Engineer: The target is a DNA-binding protein, or possibly one domain of it, and the binder is an antibody Fv.

Target: MDSVMQQFSDWLKGTIKETLNKLLEIERDDGYNELMNATETCKFLGVDYSTFQKYRYSDDFPKELPAKRWSKRAIKKWLENQI

Starting Fv: VH: EVQLVESGGGLVQPGGSLRLSCATSGFTFSDYQMSWVRQPPGKALEWLGFIQNKALGYTTEYSASVKGRFSISRDNSQSILYLQMNTLRAEDSATYYCARQSDSSHSLDYWGQGTSVTVSS VL: DIVMTQSPSSLAVSAGEKVTMSCKSSQSLYALFRRGDGLAWYQQKPGQSPKLLIYWASNRESGVPDRFTGSGSGTDFTLTINGVQAEDLAVYYCKQYRYEPTFGGGTKLELK

Modelled complex:
């Protein structure tokens, strides 16, 4: 009875640790704001400045929002369409 | 042979305006992105902005230091790059270079000799 | 804004010596899609305009002697001159173009 309760307690602690690690990975998602400036967008896309400036004028690239921002959600959808 | 020659520098008072030219030859000008870079006397280089090639619609981008005061344009029929400088300040005193960007390196592979701008009373 | 820090600010060497100079960026310059670092080296001899030496951190521009070697990645980059010659006396600038382009403060190379 006490041995079974210890095994259950150990299992529960391991499960909590795994859950916390997954939450930390989710919170560490990409680390980017939903609205990104040019620098953040270059960093998010993994491209240099010149390549970004080329992409932003392609027909299917997400439109620039006020204050020179781009939607992270729209960029993710655009990336999915490029593969 | 690729050549870039800047002109139009000189002495100007604070708040004044000046237009620099960069005559180009030896390459198909409209195929290249072009940049302006400046260098204050005895100091480091500073990138100012670029103008895109024909395929990218000749759009422009500027550094924060000059945005709103400077504008870059090009005359593709004459192969001339321009820098219009408005609301000049003492800290704009520098040698101004035009440069060509290589499509493969994304770096400035050819530079002109520079033209000097002095902003003082 | 990406700060580029070059060191030393100047150095003096004898002809034939090996020279190294450092360029450090405030953020990583590695561009995953390009599989390269957005970093270039420029040489500016006295009274002259800059000349491109190295691009994408380690690629020599055409016509640049192979004694010039660019190395490093991420935030730490090095320009090496293996066997300095008198014509190499110049200020060397690094420039990042991973983001909106910025230059380092330069390293002045002098001959003893």
């Amino acid at each position: 009875m006490d041995s079974v309760m210890q095994q259950f307690s150990d299992w529960l602690k391991g499960t909590i640790k795994e859950t916390l690690n997954k939450l930390l990975e989710i919170e560490r998602d990409d680390g980017y704001n939903e609205l990104m400036n040019a620098t953040e967008t270059c960093k998010f896309l993994g491209v240099d400045y010149s390549t970004f400036q080329k992409y932003r004028y392609s027909d299917d690239f997400p439109k620039e929002l006020p204050a020179k921002r781009w939607s992270k959600r729209a960029i993710k959808k655009w990336l999915e369409n490029q593969i | 042979e690729v050549q870039l020659v800047e002109s139009g520098g000189g002495l100007v008072q604070p708040g004044g305006s000046l237009r620099l030219s960069c005559a180009t030859s030896g390459f198909t000008f409209s195929d290249y992105q072009m940049s302006w870079v400046r260098q204050p006397p005895g100091k480091a280089l500073e990138w100012l902005g670029f103008i895109q090639n024909k395929a990218l619609g000749y759009t422009t981008e500027y550094s924060a230091s000059v945005k709103g005061r400077f504008s870059i344009s090009r005359d593709n029929s004459q192969s001339i790059l321009y820098l219009q400088m408005n609301t000049l300040r003492a800290e704009d005193s520098a040698t101004y270079y035009c440069a060509r960007q290589s499509d493969s390196s994304h770096s400035l592979d050819y530079w002109g000799q520079g033209t000097s701008v002095t902003v003082s009373s | 804004d990406i700060v580029m820090t070059q060191s030393p600010s100047s150095l003096a060497v004898s002809a034939g010596e090996k020279v190294t100079m450092s360029c450090k960026s405030s953020q990583s310059l590695y561009a995953l899609f390009r599989r390269g670092d957005g970093l270039a080296w420029y040489q500016q001899k006295p009274g002259q305009s800059p000349k491109l030496l190295i691009y994408w951190a380690s690629n020599r521009e055409s016509g640049v002697p192979d004694r010039f070697t660019g190395s490093g990645s991420g935030t730490d980059f090095t320009l090496t001159i293996n066997g300095v010659q008198a014509e190499d006396l110049a200020v060397y600038y690094c420039k990042q173009y991973r983001y909106e382009p910025t230059f380092g403060g330069g390293t002045k190379l002098e001959l003893k």

Where is the site?

Analyst: It covers helical residues from target Thr39 to Tyr57, including the connecting Gly46 to Asp48 loop, plus Lys68. All structures and outcomes here are computed, not measured. Binder residues carry HC or LC for heavy or light chain, numbered sequentially along each; unmarked residues are the target's. Each mutant is built on and compared with the best design so far, the template.

Engineer: What about glutamine in place of LC Tyr99, with tyrosine in place of LC Glu100?

Analyst: In CDR-L3, LC Tyr99 lies against target Thr39, Cys42 and Lys43, and LC Glu100 against Tyr49. The mutant is predicted to bind more weakly. Its pose is uncertain, so neither edit can be singled out.

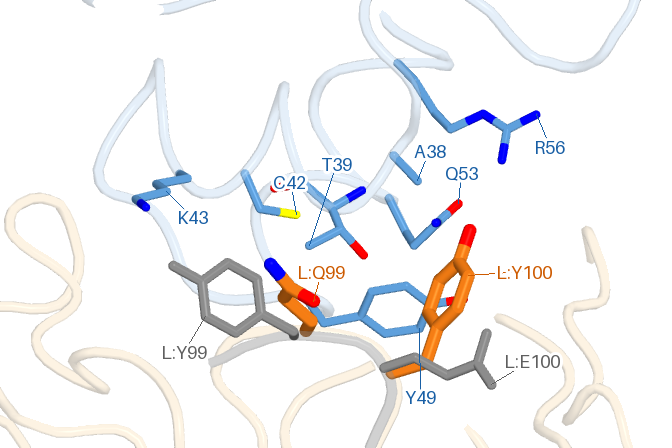
LC Gln99 and Tyr100 overlaid on the template's pose near target Thr39, Lys43 and Tyr49, with old side chains gray, new ones orange and target residues blue. In every panel, a dashed line is a polar contact in that particular model; the text goes by what most predictions agree on, which may be fewer bonds.

Engineer: Asparagine in place of HC Thr59?

Analyst: This CDR-H2 threonine rests on target Tyr57. The edit is predicted to be helpful and enters the template. Asparagine touches the same ring, so the contacts leave the gain unexplained.

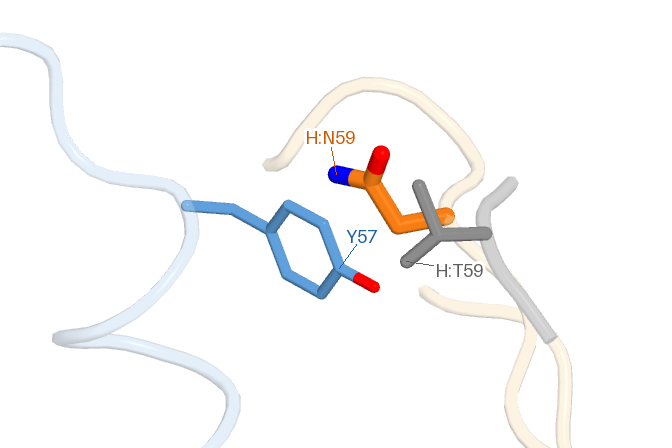
Asparagine in place of HC Thr59, beside target Tyr57.

Engineer: Methionine in place of LC Phe33?

Analyst: In CDR-L1, the phenylalanine meets target Val47 and forms a backbone hydrogen bond with Gly46. The modelled interaction gets stronger, and methionine stays. It retains both and also nestles against Gly46, perhaps because a flexible chain follows this loop better than a rigid ring.

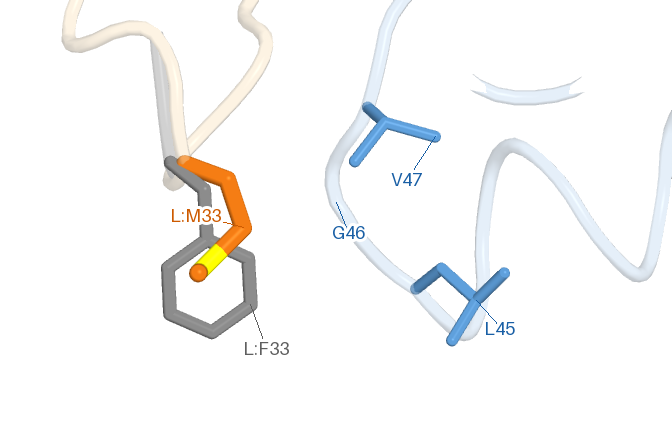
Methionine in place of LC Phe33, near target Gly46 and Val47.

Engineer: Tyrosine in place of HC Phe50, and phenylalanine in place of LC Tyr99?

Analyst: HC Phe50, in CDR-H2, contacts target Tyr49 and Gln53, while LC Tyr99 covers Thr39, Cys42 and Lys43. Together the edits are predicted to be very harmful. No reliable pose emerges to show whether adding one hydroxyl or removing the other matters.

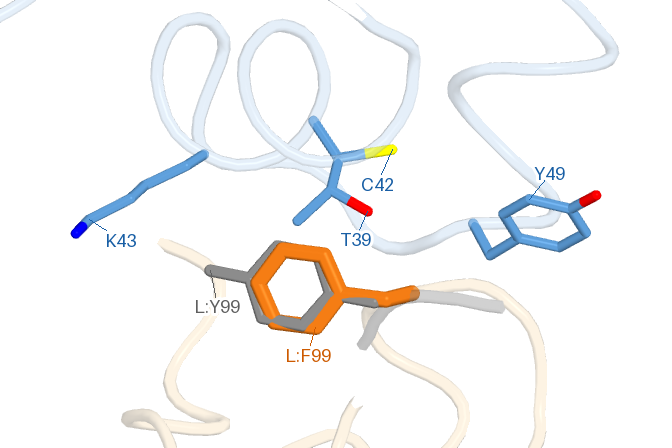
Phenylalanine in place of LC Tyr99, overlaid on the template's pose near target Thr39, Cys42 and Lys43.

Engineer: Tyrosine in place of LC Pro101?

Analyst: This CDR-L3 proline sits against target Tyr49. Much weaker binding is predicted, with no dependable pose. Proline's compact ring may both shape the loop and leave room for Tyr49.

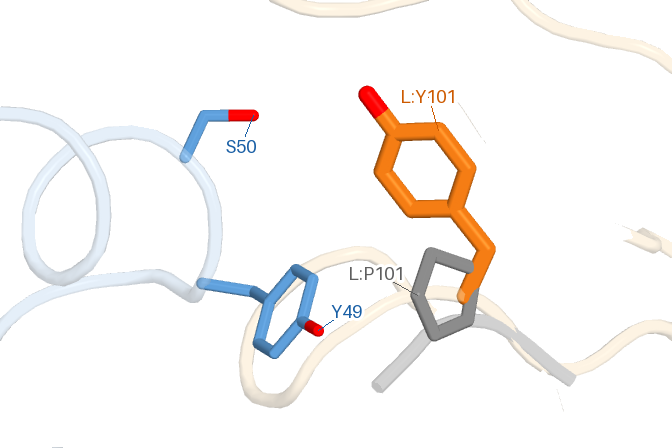
Tyrosine in place of LC Pro101, overlaid on the template's pose near target Tyr49 and Ser50.

Engineer: Aspartate in place of LC Arg34, with phenylalanine in place of LC Tyr99?

Analyst: The CDR-L1 arginine only grazes target Gly46 and Asp48; the tyrosine lies on Thr39, Cys42 and Lys43. This mutant is predicted to bind more tightly and becomes the template. LC Asp34 hydrogen-bonds to Thr51 and the Asp48 backbone, possibly offsetting the neighbouring like charge. LC Phe99 keeps the tyrosine's contacts, and LC Gln27 gains a hydrogen bond to Lys43. Credit cannot be divided, but suspicion for the earlier loss now falls on HC Tyr50.

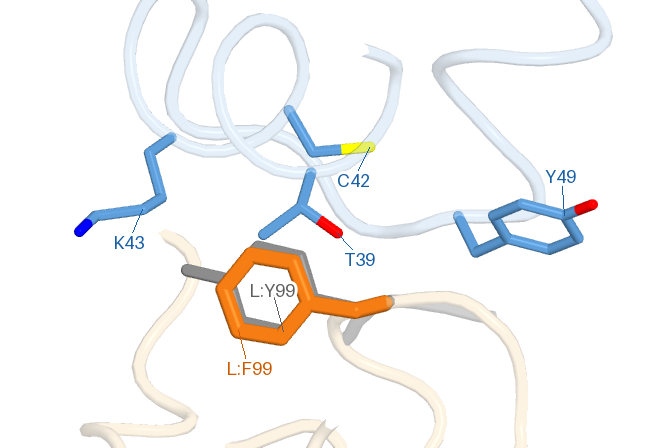
Phenylalanine in place of LC Tyr99 near target Thr39, Cys42 and Lys43, with the old binder overlaid on the new pose.

Engineer: Arginine in place of LC Leu32?

Analyst: This CDR-L1 leucine bonds to target Gly46 backbone to backbone. The edit is predicted to be harmless, with no clear gain, so the template stands. Arginine adds packing on Gly46 and a hydrogen bond to the Phe44 backbone, but extra contacts need not bring a benefit.

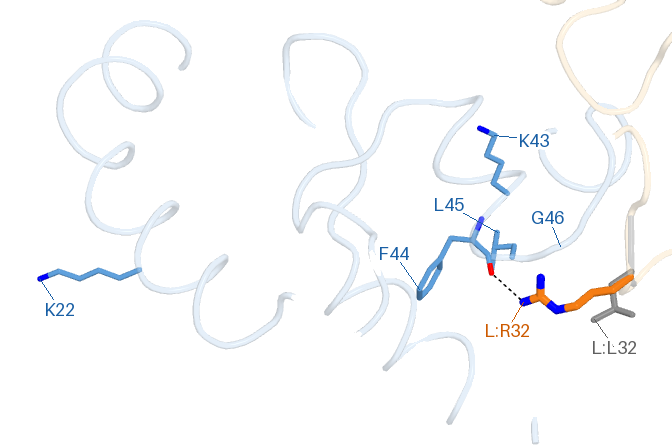
Arginine in place of LC Leu32, near target Phe44 and Gly46.

Engineer: Isoleucine in place of HC Ala55, and valine in place of LC Glu100?

Analyst: The CDR-H2 alanine has no lasting target contact, and the glutamate leans on Tyr49. The modelled interaction gets weaker. HC Ile55 finds no steady partner, and LC Val100 still meets Tyr49, but framework HC Trp47 loses that ring. Disturbed packing around Tyr49 may be responsible.

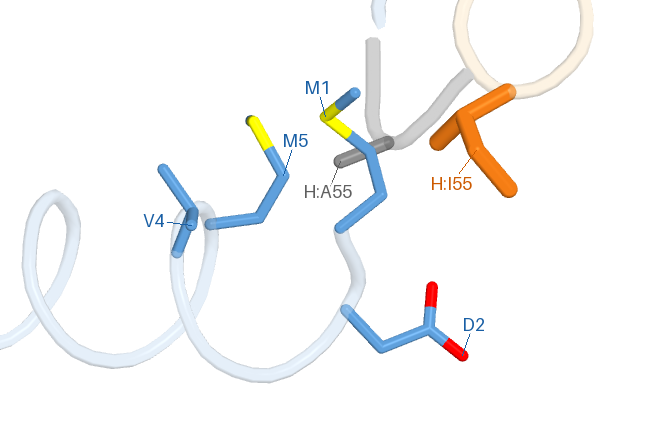
Isoleucine in place of HC Ala55, with target Met1, Asp2, Val4 and Met5.

Engineer: Glycine in place of LC Ala31?

Analyst: This CDR-L1 alanine tucks against target Val47 and Asp48. The mutant is predicted to bind more weakly. Glycine merely brushes Gly46, while LC Asp34 shifts toward Gly46 and Val47 and loses its Thr51 bond. The methyl group probably helps position the loop.

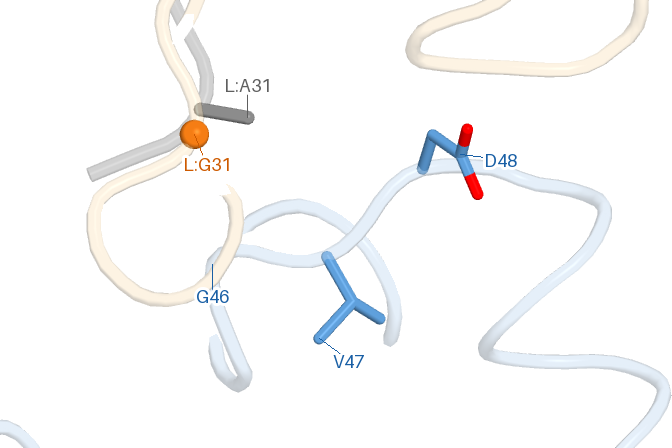
Glycine in place of LC Ala31, near target Gly46, Val47 and Asp48.

Engineer: Lysine in place of LC Arg98?

Analyst: This CDR-L3 arginine hydrogen-bonds to the backbone of target Cys42 and Val47, and its own backbone pairs with that of Tyr49. The edit is predicted to be harmful. Lysine keeps the Val47 and Tyr49 bonds but loses Cys42, and LC Gln27 releases Lys43. Reaching Cys42 may matter more than preserving charge.

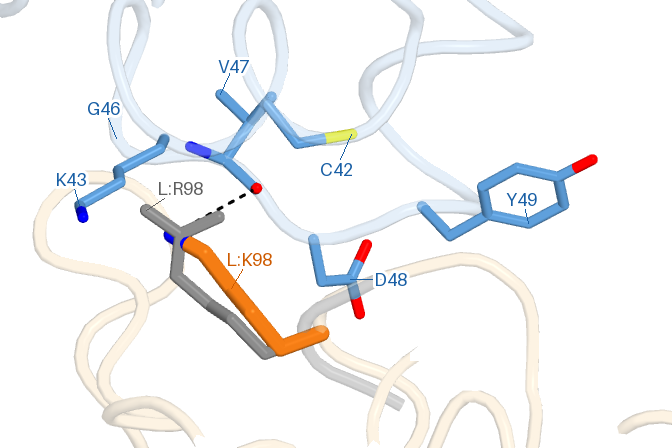
Lysine in place of LC Arg98, near target Cys42, Val47 and Tyr49.

Engineer: Serine in place of HC His106, with glutamate in place of LC Asp34?

Analyst: The CDR-H3 histidine hydrogen-bonds to target Asp48 and touches Ser50; the aspartate bonds to Thr51 and the Asp48 backbone. The modelled interaction gets much weaker. LC Glu34 preserves those bonds, whereas HC Ser106 scarcely reaches the target, and LC Ala31 leaves Val47. Losing histidine is the likelier cause, though it is not isolated.

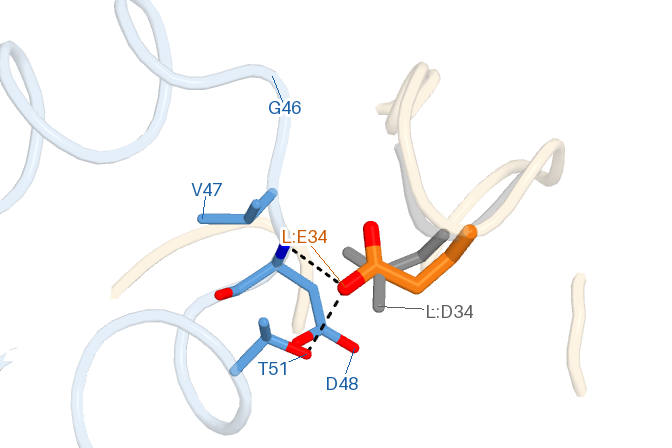
Glutamate in place of LC Asp34, near target Val47, Asp48 and Thr51.

Engineer: Tryptophan in place of LC Ala31?

Analyst: The alanine contacts target Val47 and Asp48. This mutant is predicted to bind far more weakly. Tryptophan touches the same residues, but LC Met33 loses its hold on Gly46 and Val47, suggesting that the bulky ring pries the loop away.

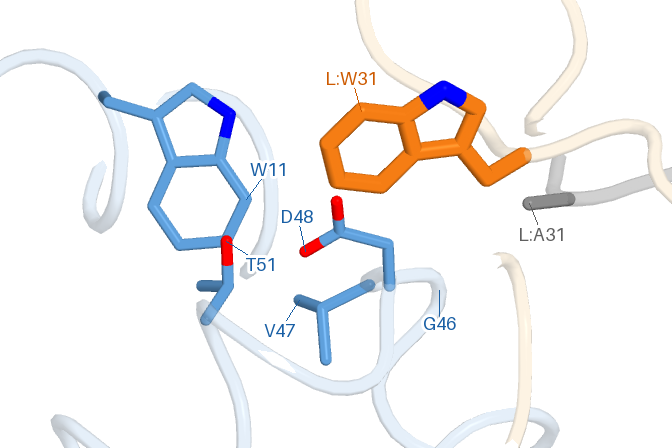
Tryptophan in place of LC Ala31, near target Gly46, Val47 and Asp48.

Engineer: What about phenylalanine in place of HC Asn59, glutamate in place of LC Asp34, serine in place of LC Arg35 and asparagine in place of LC Glu100?

Analyst: HC Asn59 touches target Tyr57, LC Asp34 bonds to Asp48 and Thr51, LC Arg35 has no steady partner, and LC Glu100 meets Tyr49. The combination is predicted to be very harmful. HC Phe59 spreads over Gln53, Arg56 and Tyr57, possibly crowding its neighbours, since HC Gln52 and HC Glu61 lose hydrogen bonds to Gln53 and Tyr57. LC Glu34 reaches Trp11 but drops the Asp48 backbone bond. LC Ser35 stays clear, and LC Asn100 keeps Tyr49. No single culprit emerges.

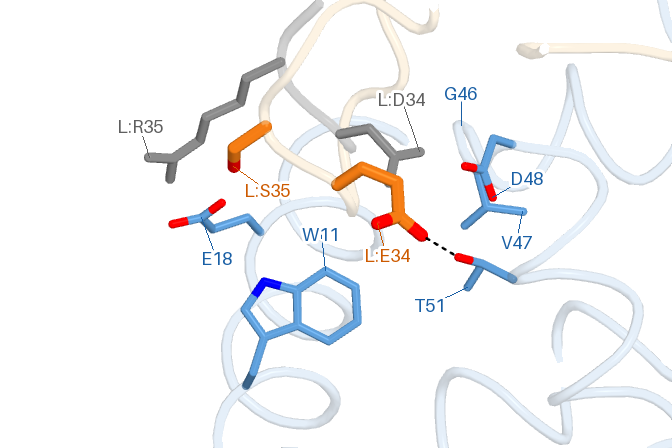
Glutamate in place of LC Asp34 and serine in place of LC Arg35, with target Trp11, Asp48 and Thr51.

Engineer: Asparagine in place of LC Phe99, and tryptophan in place of LC Glu100?

Analyst: The phenylalanine covers target Thr39, Cys42 and Lys43, and the glutamate adjoins Tyr49. Predicted binding weakens sharply, and the pose is unresolved. Like the first mutant, this removes a ring at LC 99 and adds one at LC 100; either could spoil the fit.

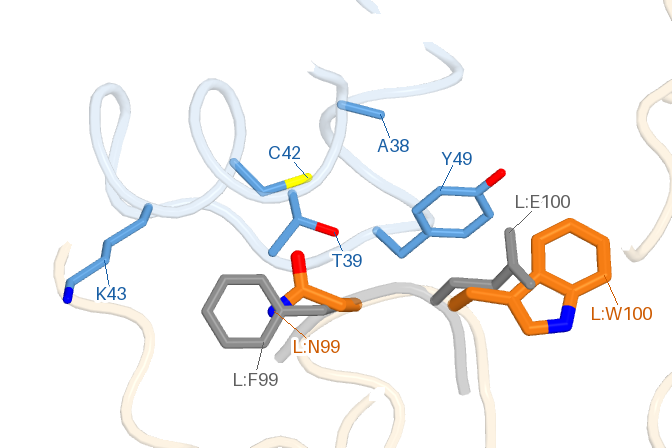
LC Asn99 and Trp100 overlaid on the template's pose near target Thr39, Lys43 and Tyr49.

Engineer: Valine in place of HC Leu56, with leucine in place of LC Ala31?

Analyst: The CDR-H2 leucine lies along target Lys54, and the alanine against Val47 and Asp48. The modelled interaction gets far weaker. Both replacements keep those partners, but LC Met33 loses Gly46 and LC Asp34 its Asp48 backbone bond. The resemblance to LC Trp31 suggests crowding again, though valine may contribute.

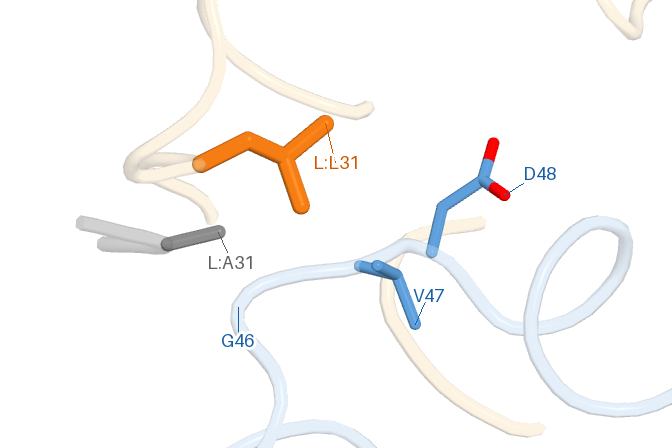
Leucine in place of LC Ala31, near target Gly46, Val47 and Asp48.

Engineer: Lysine in place of LC Leu32, and isoleucine in place of LC Arg98?

Analyst: The leucine bonds to the backbone of target Gly46, and the arginine to that of Cys42, Val47 and Tyr49. The pair is predicted to be very harmful. LC Lys32 keeps its bond. LC Ile98 retains Tyr49 and touches Asp48, but loses Cys42 and Val47, while LC Ala31 and LC Asp34 stop packing on Asp48. The branched isoleucine may lack reach.

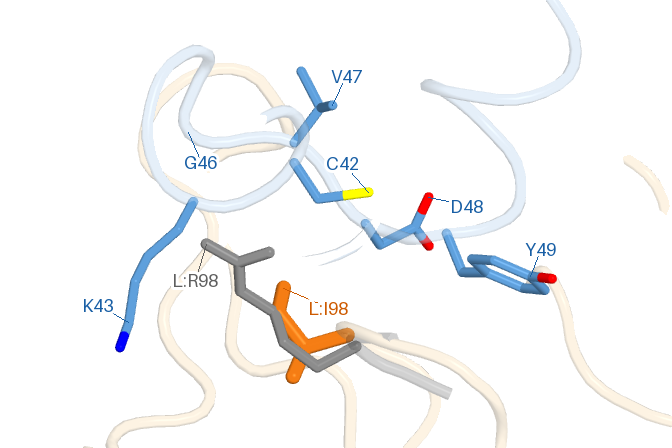
Isoleucine in place of LC Arg98, near target Cys42, Val47 and Asp48.

Engineer: What about phenylalanine in place of HC Gln52, arginine in place of LC Leu32, threonine in place of LC Gly36 and methionine in place of LC Arg98?

Analyst: In CDR-H2, HC Gln52 bonds to the backbone of target Gln53. LC Leu32 and LC Arg98 make the bonds just described, and LC Gly36 has no steady contact. The mutant is predicted to bind more tightly, and all four edits join the template.

HC Phe52 lies across Gln53, Lys54 and Tyr57. LC Met98 packs against Cys42, Val47 and Asp48 and keeps the Tyr49 bond. LC Arg32 adds bonds to the Lys43 and Phe44 backbone, while LC Thr36 stays clear. Broader packing may outweigh the loss of LC Ala31's contacts and LC Asp34's bond to Asp48. LC Arg32 alone makes no predicted difference, and the other edits are not separated.

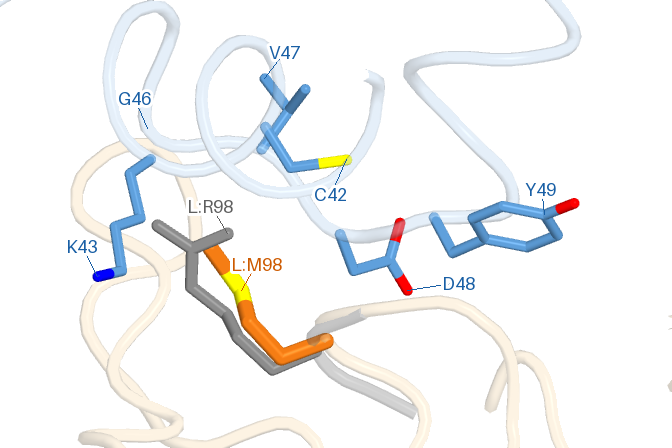
Methionine in place of LC Arg98, near target Cys42, Val47 and Asp48.

Engineer: Isoleucine in place of HC Leu56?

Analyst: The leucine rests on target Lys54. The modelled interaction is essentially unchanged, so leucine stays. Isoleucine adds Tyr57 while HC His106 loses Ser50, possibly an even trade.

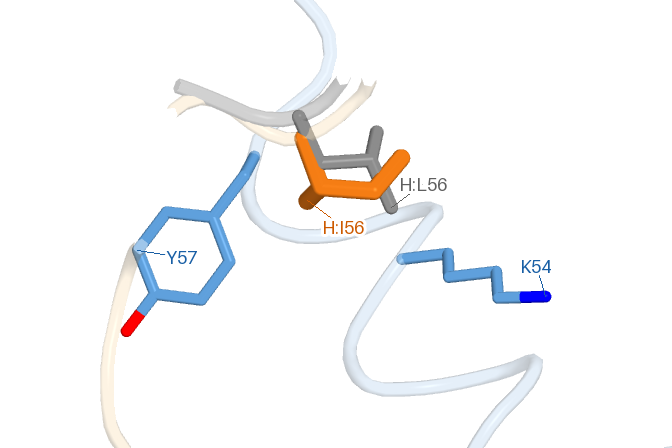
Isoleucine in place of HC Leu56, near target Lys54 and Tyr57.

Engineer: Which design comes out best?

Analyst: The one carrying HC Phe52 and Asn59 with LC Arg32, Met33, Asp34, Thr36, Met98 and Phe99. It is predicted to bind much more tightly than the start, with moderate confidence in its interface.

Final Fv: VH: EVQLVESGGGLVQPGGSLRLSCATSGFTFSDYQMSWVRQPPGKALEWLGFIFNKALGYNTEYSASVKGRFSISRDNSQSILYLQMNTLRAEDSATYYCARQSDSSHSLDYWGQGTSVTVSS VL: DIVMTQSPSSLAVSAGEKVTMSCKSSQSLYARMDRTDGLAWYQQKPGQSPKLLIYWASNRESGVPDRFTGSGSGTDFTLTINGVQAEDLAVYYCKQYMFEPTFGGGTKLELK

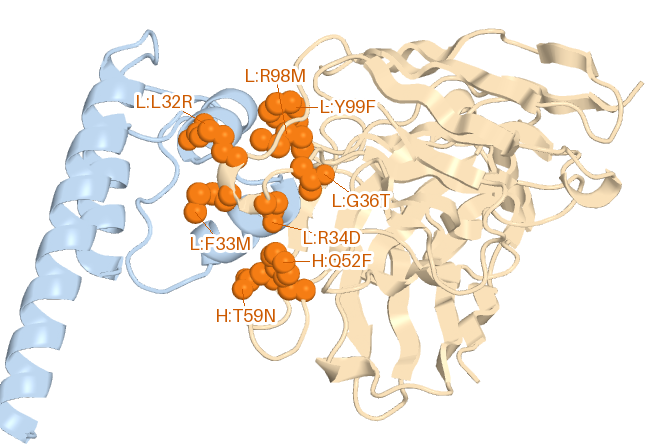
The final complex, with the target pale blue, the binder pale orange and side chains that differ from the start as orange spheres.

Engineer: What does this target want from a binder?

Analyst: The predictions favor a close fit along the target's Gly46 to Tyr49 stretch, with backbone bonds from LC 32, 33, 97 and 98. That suits a small alanine at LC 31, flexible methionine at LC 33, and a long side chain reaching Cys42 from LC 98, such as arginine or methionine. They favor an aromatic at LC 99 over Thr39, Cys42 and Lys43, and keeping HC Trp47, HC Phe50, LC Glu100 and LC Pro101 around Tyr49.

HC Phe52, leucine or isoleucine at HC 56, and HC Asn59 cover the Gln53 to Tyr57 surface. Polar support comes from HC His106 at Asp48, HC Gln101 at Ser50 and HC Glu61's salt bridge with Arg56.

The predictions argue against glycine or bulk at LC 31, lysine at LC 98 and tyrosine at LC 101. Less certainly, since these edits come in combinations, they discourage tyrosine at HC 50, serine at HC 106, glutamate at LC 34, isoleucine at LC 98 and moving the ring from LC 99 to LC 100.